Client: Which surface does this 83-residue minibinder cover on its target, ribosomal RNA large subunit methyltransferase H from Campylobacter hominis?

Target: MSEIFVNSIQKNKNDFAMQIAEYIKMSQKFAALKDNVFFNQKIAKAQSIGKDEALKSYDEVYFAHKKGYLIALDERGEMIDSLQFAEILSKNSQISFFIGGAYGLSENFKQKMDKIISLTKLTLAHKIAKLMLFEQIFRGLCINAGHPYHK

Starting binder: NAELDRLKAEVERALRELRRDPNGRTIDPAFDAAVEFFAAIRRLSPGMSREEVARAEQKFADFYNEYLRITKRAFEEADRAFQ

The two are predicted to dock like this:
């Protein structure tokens, strides 16, 4: 069974935690979809200092979580459609998605990714970008399974 | 705000179409309209009171909950036939 990790940096409970749980449940017959949320005192302190310290703290917490095919979300990333998304999911048994913190992701971290994508041309808050990612993963899993959900 | 009212109406219209016949042609527009509405709240919030922002964000949450309720039910119905 494929493993898909969604890694994000978030201090407080996501307003859409229930909706994300629904996507995980609906996806479970197709893949192990996991929501990994990171936050600690080092990140909090780094964010209060500034961008460079924050970006370093994100790099550090994400270091051990680079598993399989590595995808970063960035608003300047490649826009891909649902079929392209599904193809990436079908070709990789283990995928790690990375959503930046309040200051985004470092250029050094992004250079280590296999792909950098954008979900929309719109500038979005991190919590809605995460919600969109779960929807796109669910759609892609259904497409690959031949499930008629999105026909 | 006129832009938010227009986008809210677009979400409402798209959700009505989704309720009538949930499929790929109605799912995508409903999702996209809801996301556009949320993006507009963020873009316009500096000119809005905290109460106005809170009401608009609650409206987005209501829209998205309705969207997911309909699409989850459609998935479950299709899933029974798929198995």

Consultant: Its second and third helices lie across two helical stretches of the target, Q19 to F30 and K127 to A145, and reach the L122 to A125 loop and the tail ending at K151. All structures and binding outcomes here are computational estimates, and none has been measured.

Client: Each round is compared with the parent, the best design so far. Is a binder with the replacements Y64F and Y67R predicted to bind less or more avidly?

Consultant: Less avidly. F64 stays against the target's Q19, Y23 and L131 but lacks the hydroxyl that bonded to Y23. R67 forms a salt bridge with target E135, yet brings its positive charge close to R139. Either replacement could be responsible.

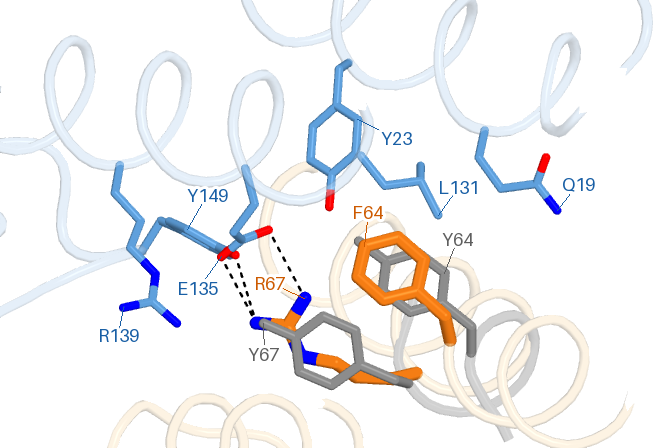
Y64F and Y67R near target Q19, Y23, L131, E135 and R139, with old side chains gray, new ones orange and target residues blue. Each close-up shows one of several predicted models, with close polar atoms joined by dashes; only those that persist from model to model count as bonds in the text.

Client: Any predicted binding penalty from A39H with T71Y?

Consultant: Yes, a penalty. H39 keeps alanine's contact with target L122 and adds T120, while Y71 trades the target's Y149 for F138. The binder's D28 also loses its hydrogen bond to target H150. The bulkier side chains may shift the fit, but their effects can't be separated.

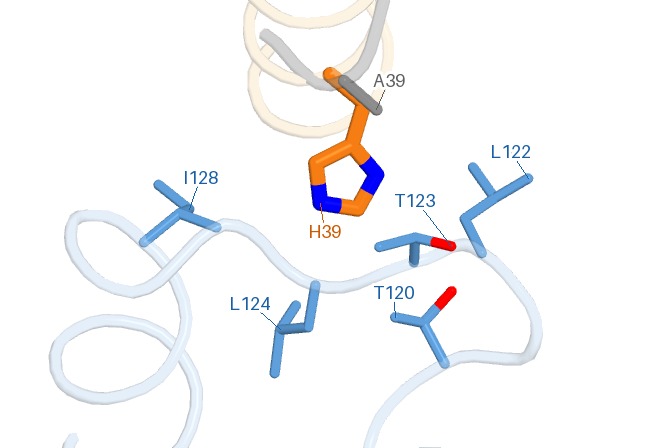
A39H beside target T120, L122, T123, L124 and I128.

Client: Can Y64G be regarded as beneficial for predicted engagement of the target?

Consultant: No, it is severely detrimental. The tyrosine rests against the target's Q19 and L131 and hydrogen-bonds to Y23, whereas glycine makes no lasting contact. Removing the ring probably leaves a gap, and glycine also tends to destabilize helices.

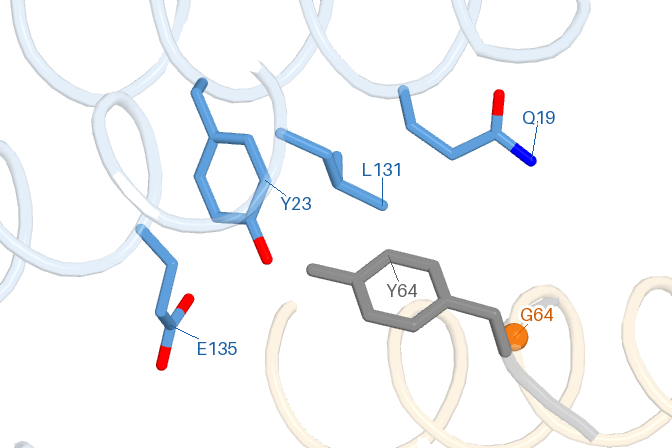
Y64G with target Q19, Y23, L131 and E135.

Client: Should we expect D28A with Y67K to bind less or more avidly than the parent?

Consultant: Less avidly. A28 gives up aspartate's salt bridge to target R139 and hydrogen bond to H150. K67 pairs with the target's E135 and bonds to Y23. Those gains may fail to repay the losses at 28, or the lysine may itself be a poor fit.

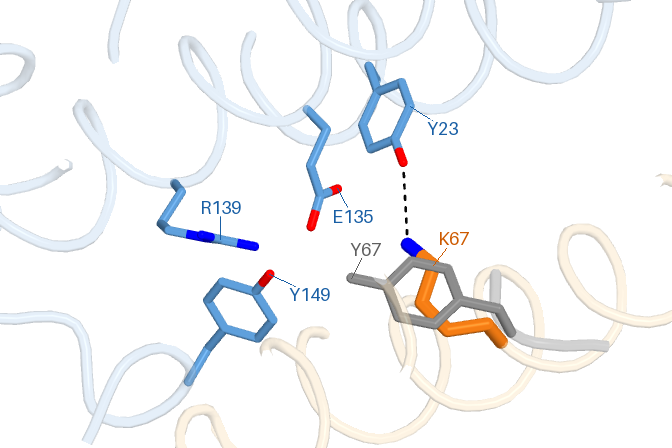
Y67K among target Y23, E135, R139 and Y149.

Client: Does I27L carry a computed penalty?

Consultant: Yes, it does. Isoleucine touches the target's Y149 and H150, and leucine keeps only Y149. The bond from binder D28 to H150 also goes. The two side chains are the same size, so leucine's different branching may sit awkwardly here.

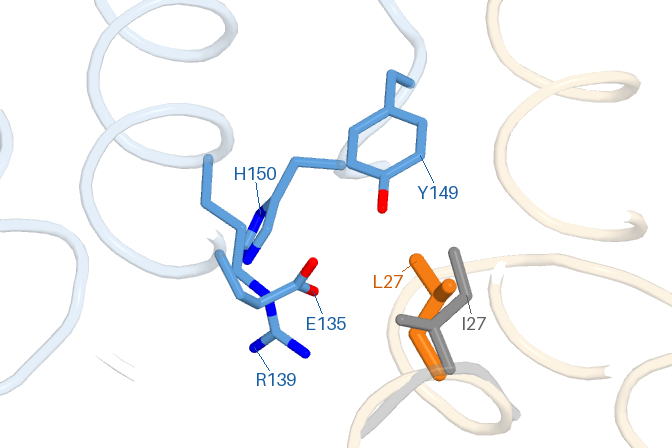
I27L near target E135, R139, Y149 and H150.

Client: Is I27T beneficial in the predictions?

Consultant: No, it is inconsequential. Threonine leaves the target's Y149 and H150 and just grazes R139, while binder A74 picks up Y149. The D28 bond to H150 disappears here too, so the lost contacts alone don't explain leucine's penalty.

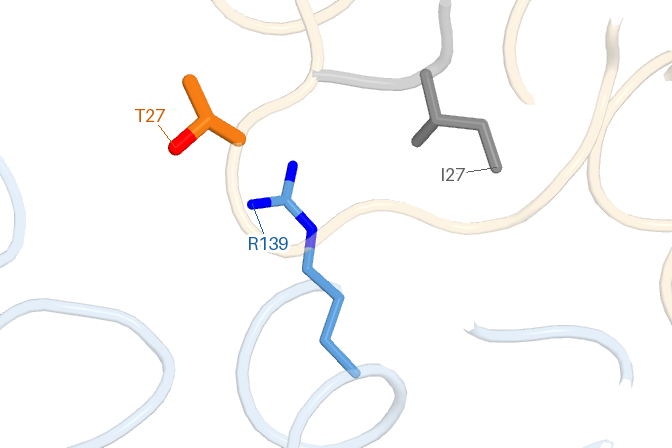
I27T beside target R139, with the old binder superimposed on the new pose.

Client: With F31V and L68I, is modelled binding less or more avid?

Consultant: Less avid. Valine lets go of the target's M132 and E135, which the phenylalanine covered. I68 meets the same target residues as leucine, Q19, E22 and Y23, though its branch next to the backbone suits a helix less well. This round can't apportion the loss.

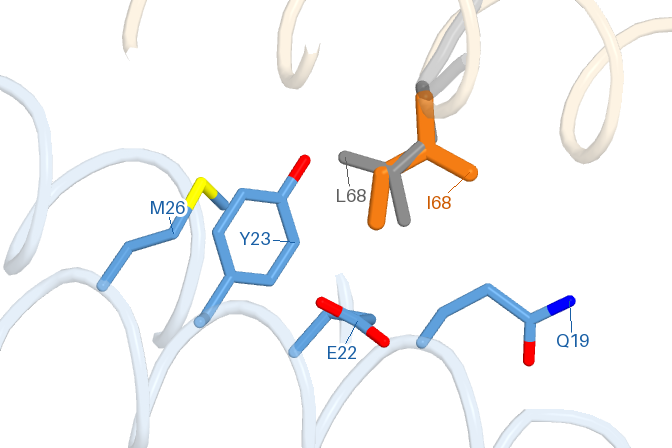
L68I against target Q19, E22, Y23 and M26.

Client: Any expected penalty from Q83D?

Consultant: None, and no bonus either. The binder's terminal glutamine only brushes target K29, and aspartate forms a salt bridge with it. An exposed pair at a chain end probably adds little, especially as binder D79 already engages that lysine.

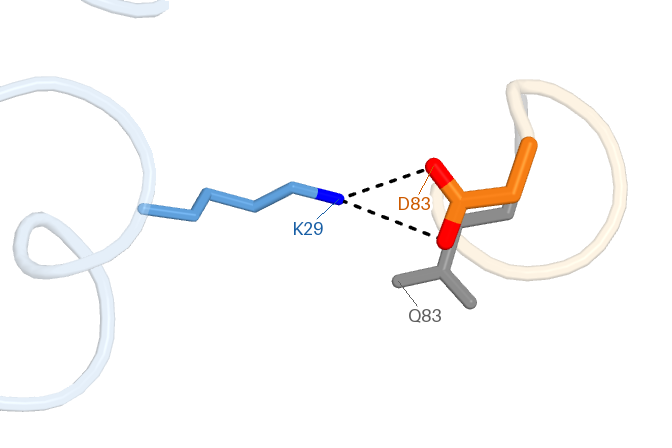
Q83D beside target K29.

Client: Can F82Y be counted as a benefit to predicted engagement?

Consultant: No, it makes little difference. The ring stays against the target's H147 and P148, and the new hydroxyl bonds to the backbone of A145. That bond may merely replace one to water.

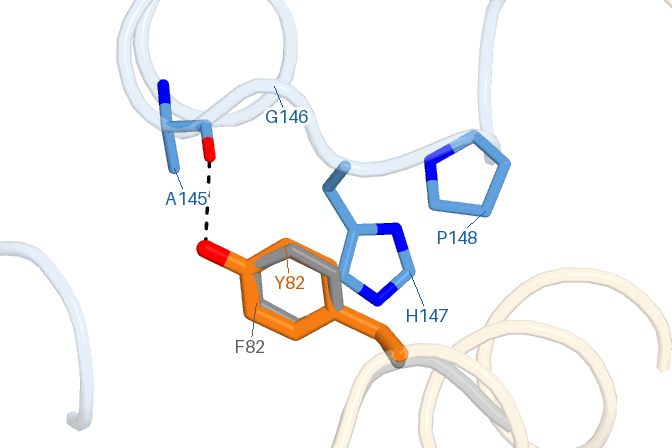
Y82, from the replacement F82Y, with target A145, G146, H147 and P148.

Client: Is the N23G variant predicted to bind less or more avidly?

Consultant: About equally avidly. This binder loop position exchanges a glancing contact with target K151 for an equally faint one with Y149, so the asparagine appears to contribute little.

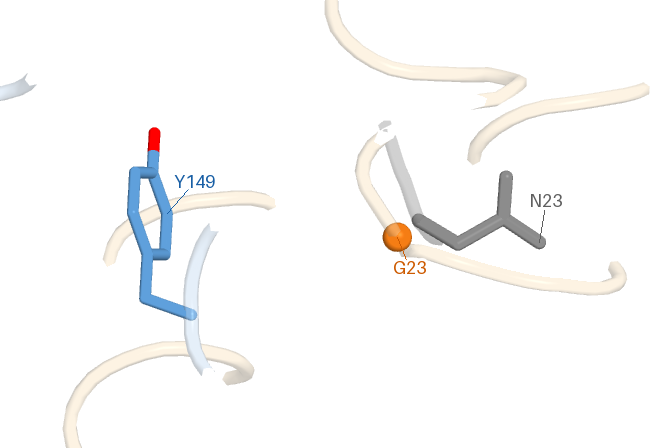
N23G near target Y149.

Client: Any computed penalty from R42Q?

Consultant: None; it's a bonus, and this variant becomes the parent. Arginine simply leans on target A125. Glutamine keeps that contact, adds L124, and hydrogen-bonds to the backbone of T123 and A125. Its shorter side chain, ending in an amide that both donates and accepts hydrogen bonds, seems well matched to the loop's backbone.

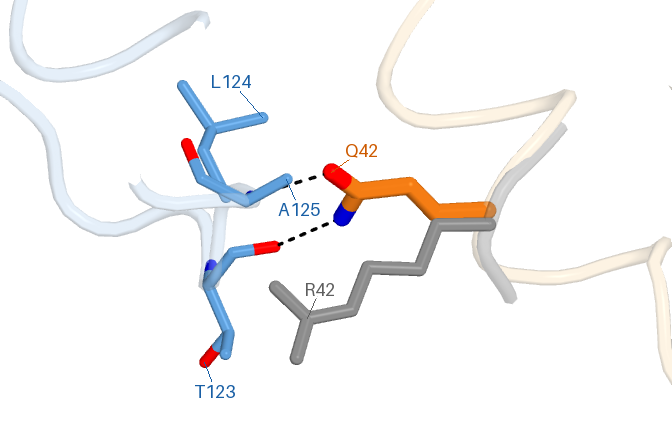
R42Q at target T123, L124 and A125.

Client: With Q42 carried forward, is Y64N beneficial for modelled engagement?

Consultant: No, it is detrimental. Asparagine only skims the target's F16, Q19 and L131, and loses tyrosine's packing and hydrogen bond with Y23. Together with the glycine result, this suggests the site needs a large ring to fill it.

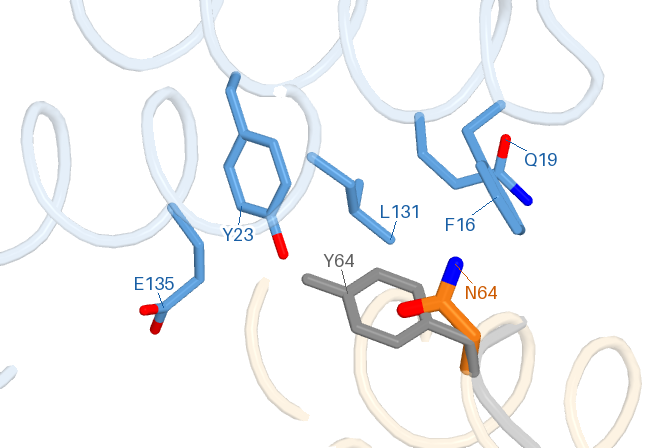
Y64N among target F16, Q19, Y23, L131 and E135.

Client: Would F31V alone be expected to bind less or more avidly than the parent?

Consultant: About equally avidly. Valine loses target M132 and lies just within reach of E135 and R139, while binder I27 gains contact with R139. The earlier paired loss may therefore stem from L68I or the combination, although the parent has since changed.

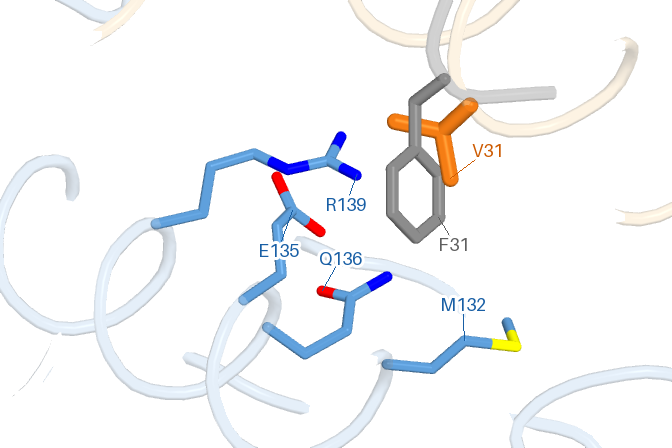
F31V near target M132, E135, Q136 and R139.

Client: Is there a predicted penalty for F75Y?

Consultant: No, nor a bonus. Both rings nestle among the target's M26, F30, F138, C142, H147 and Y149. Tyrosine adds a hydrogen bond to the M26 backbone, which may just offset the cost of putting a hydroxyl in a largely nonpolar pocket.

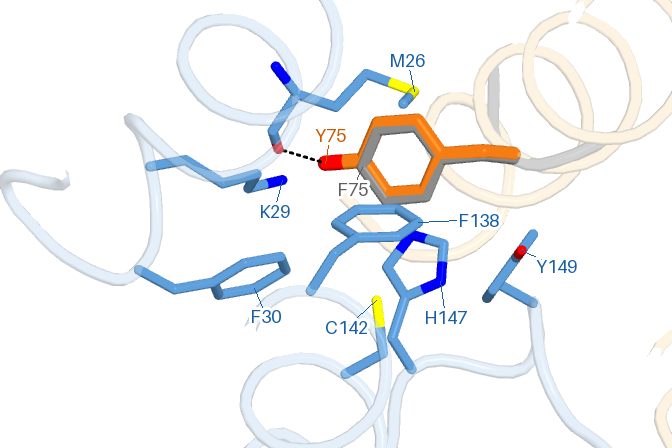
F75Y surrounded by target M26, K29, F30, F138, C142, H147 and Y149.

Client: Can V35I with Y67F be regarded as beneficial for predicted engagement?

Consultant: Yes, it is beneficial, and both replacements pass into the parent. Here valine reaches only target M132, while the longer isoleucine spans M132 and L124. F67 gives up tyrosine's hydrogen bond to target E135 and only lightly meets E135 and Y23. Better nonpolar filling at 35 is a plausible cause, but neither replacement appears alone.

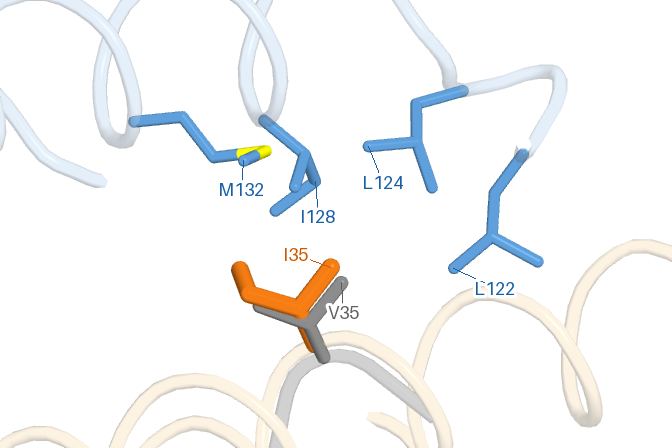
V35I beside target L122, L124, I128 and M132.

Client: Does I27A make computed binding less or more avid?

Consultant: Neither; it is about the same, so the parent stays. Alanine largely withdraws from target Y149, but binder G24 forms a backbone hydrogen bond with that residue and R25 meets target K151. Binder D28 also comes near the like charge of target E135. The target's tail seems able to settle around a smaller side chain.

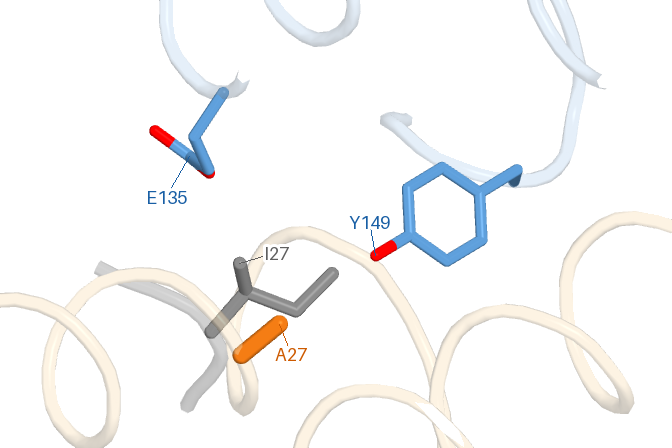
I27A near target E135 and Y149.

Client: Which design is best overall?

Consultant: The one carrying V35I, R42Q and Y67F. It is predicted to bind far better than the starting design, with a confidently modelled interface.

Its sequence: NAELDRLKAEVERALRELRRDPNGRTIDPAFDAAIEFFAAIQRLSPGMSREEVARAEQKFADFYNEFLRITKRAFEEADRAFQ

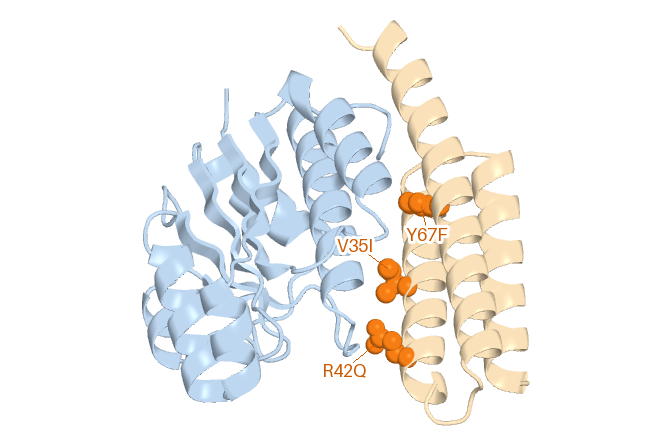
The final complex, with the target pale blue, the binder pale orange and side chains that differ from the start as orange spheres.

Client: So what does this target want from a binder?

Consultant: The predictions favor a large aromatic at binder position 64, with tyrosine covering the target's Q19, Y23 and L131, and glutamine at 42 to bond with the backbone of target T123 and A125. They also favor isoleucine at 35, against target L124 and M132, combined with phenylalanine at 67.

Either phenylalanine or tyrosine serves at binder 75, in the pocket around target M26 and F138, and at 82, beside H147 and P148. The best design also keeps F38 and F60 against target I128, and salt bridges from D28, K72 and D79 to target R139, E22 and K29, though none of these is changed in isolation.

The predictions argue against glycine or asparagine at binder 64 and leucine at 27, although smaller residues are tolerated at 27 and 31. Y64F, a positive charge at 67, D28A, L68I and the larger residues at 39 and 71 deserve caution, but they fare worse only in pairs, so their individual effects are uncertain. Extra polar contacts from 75, 82 or 83 bring no clear predicted gain.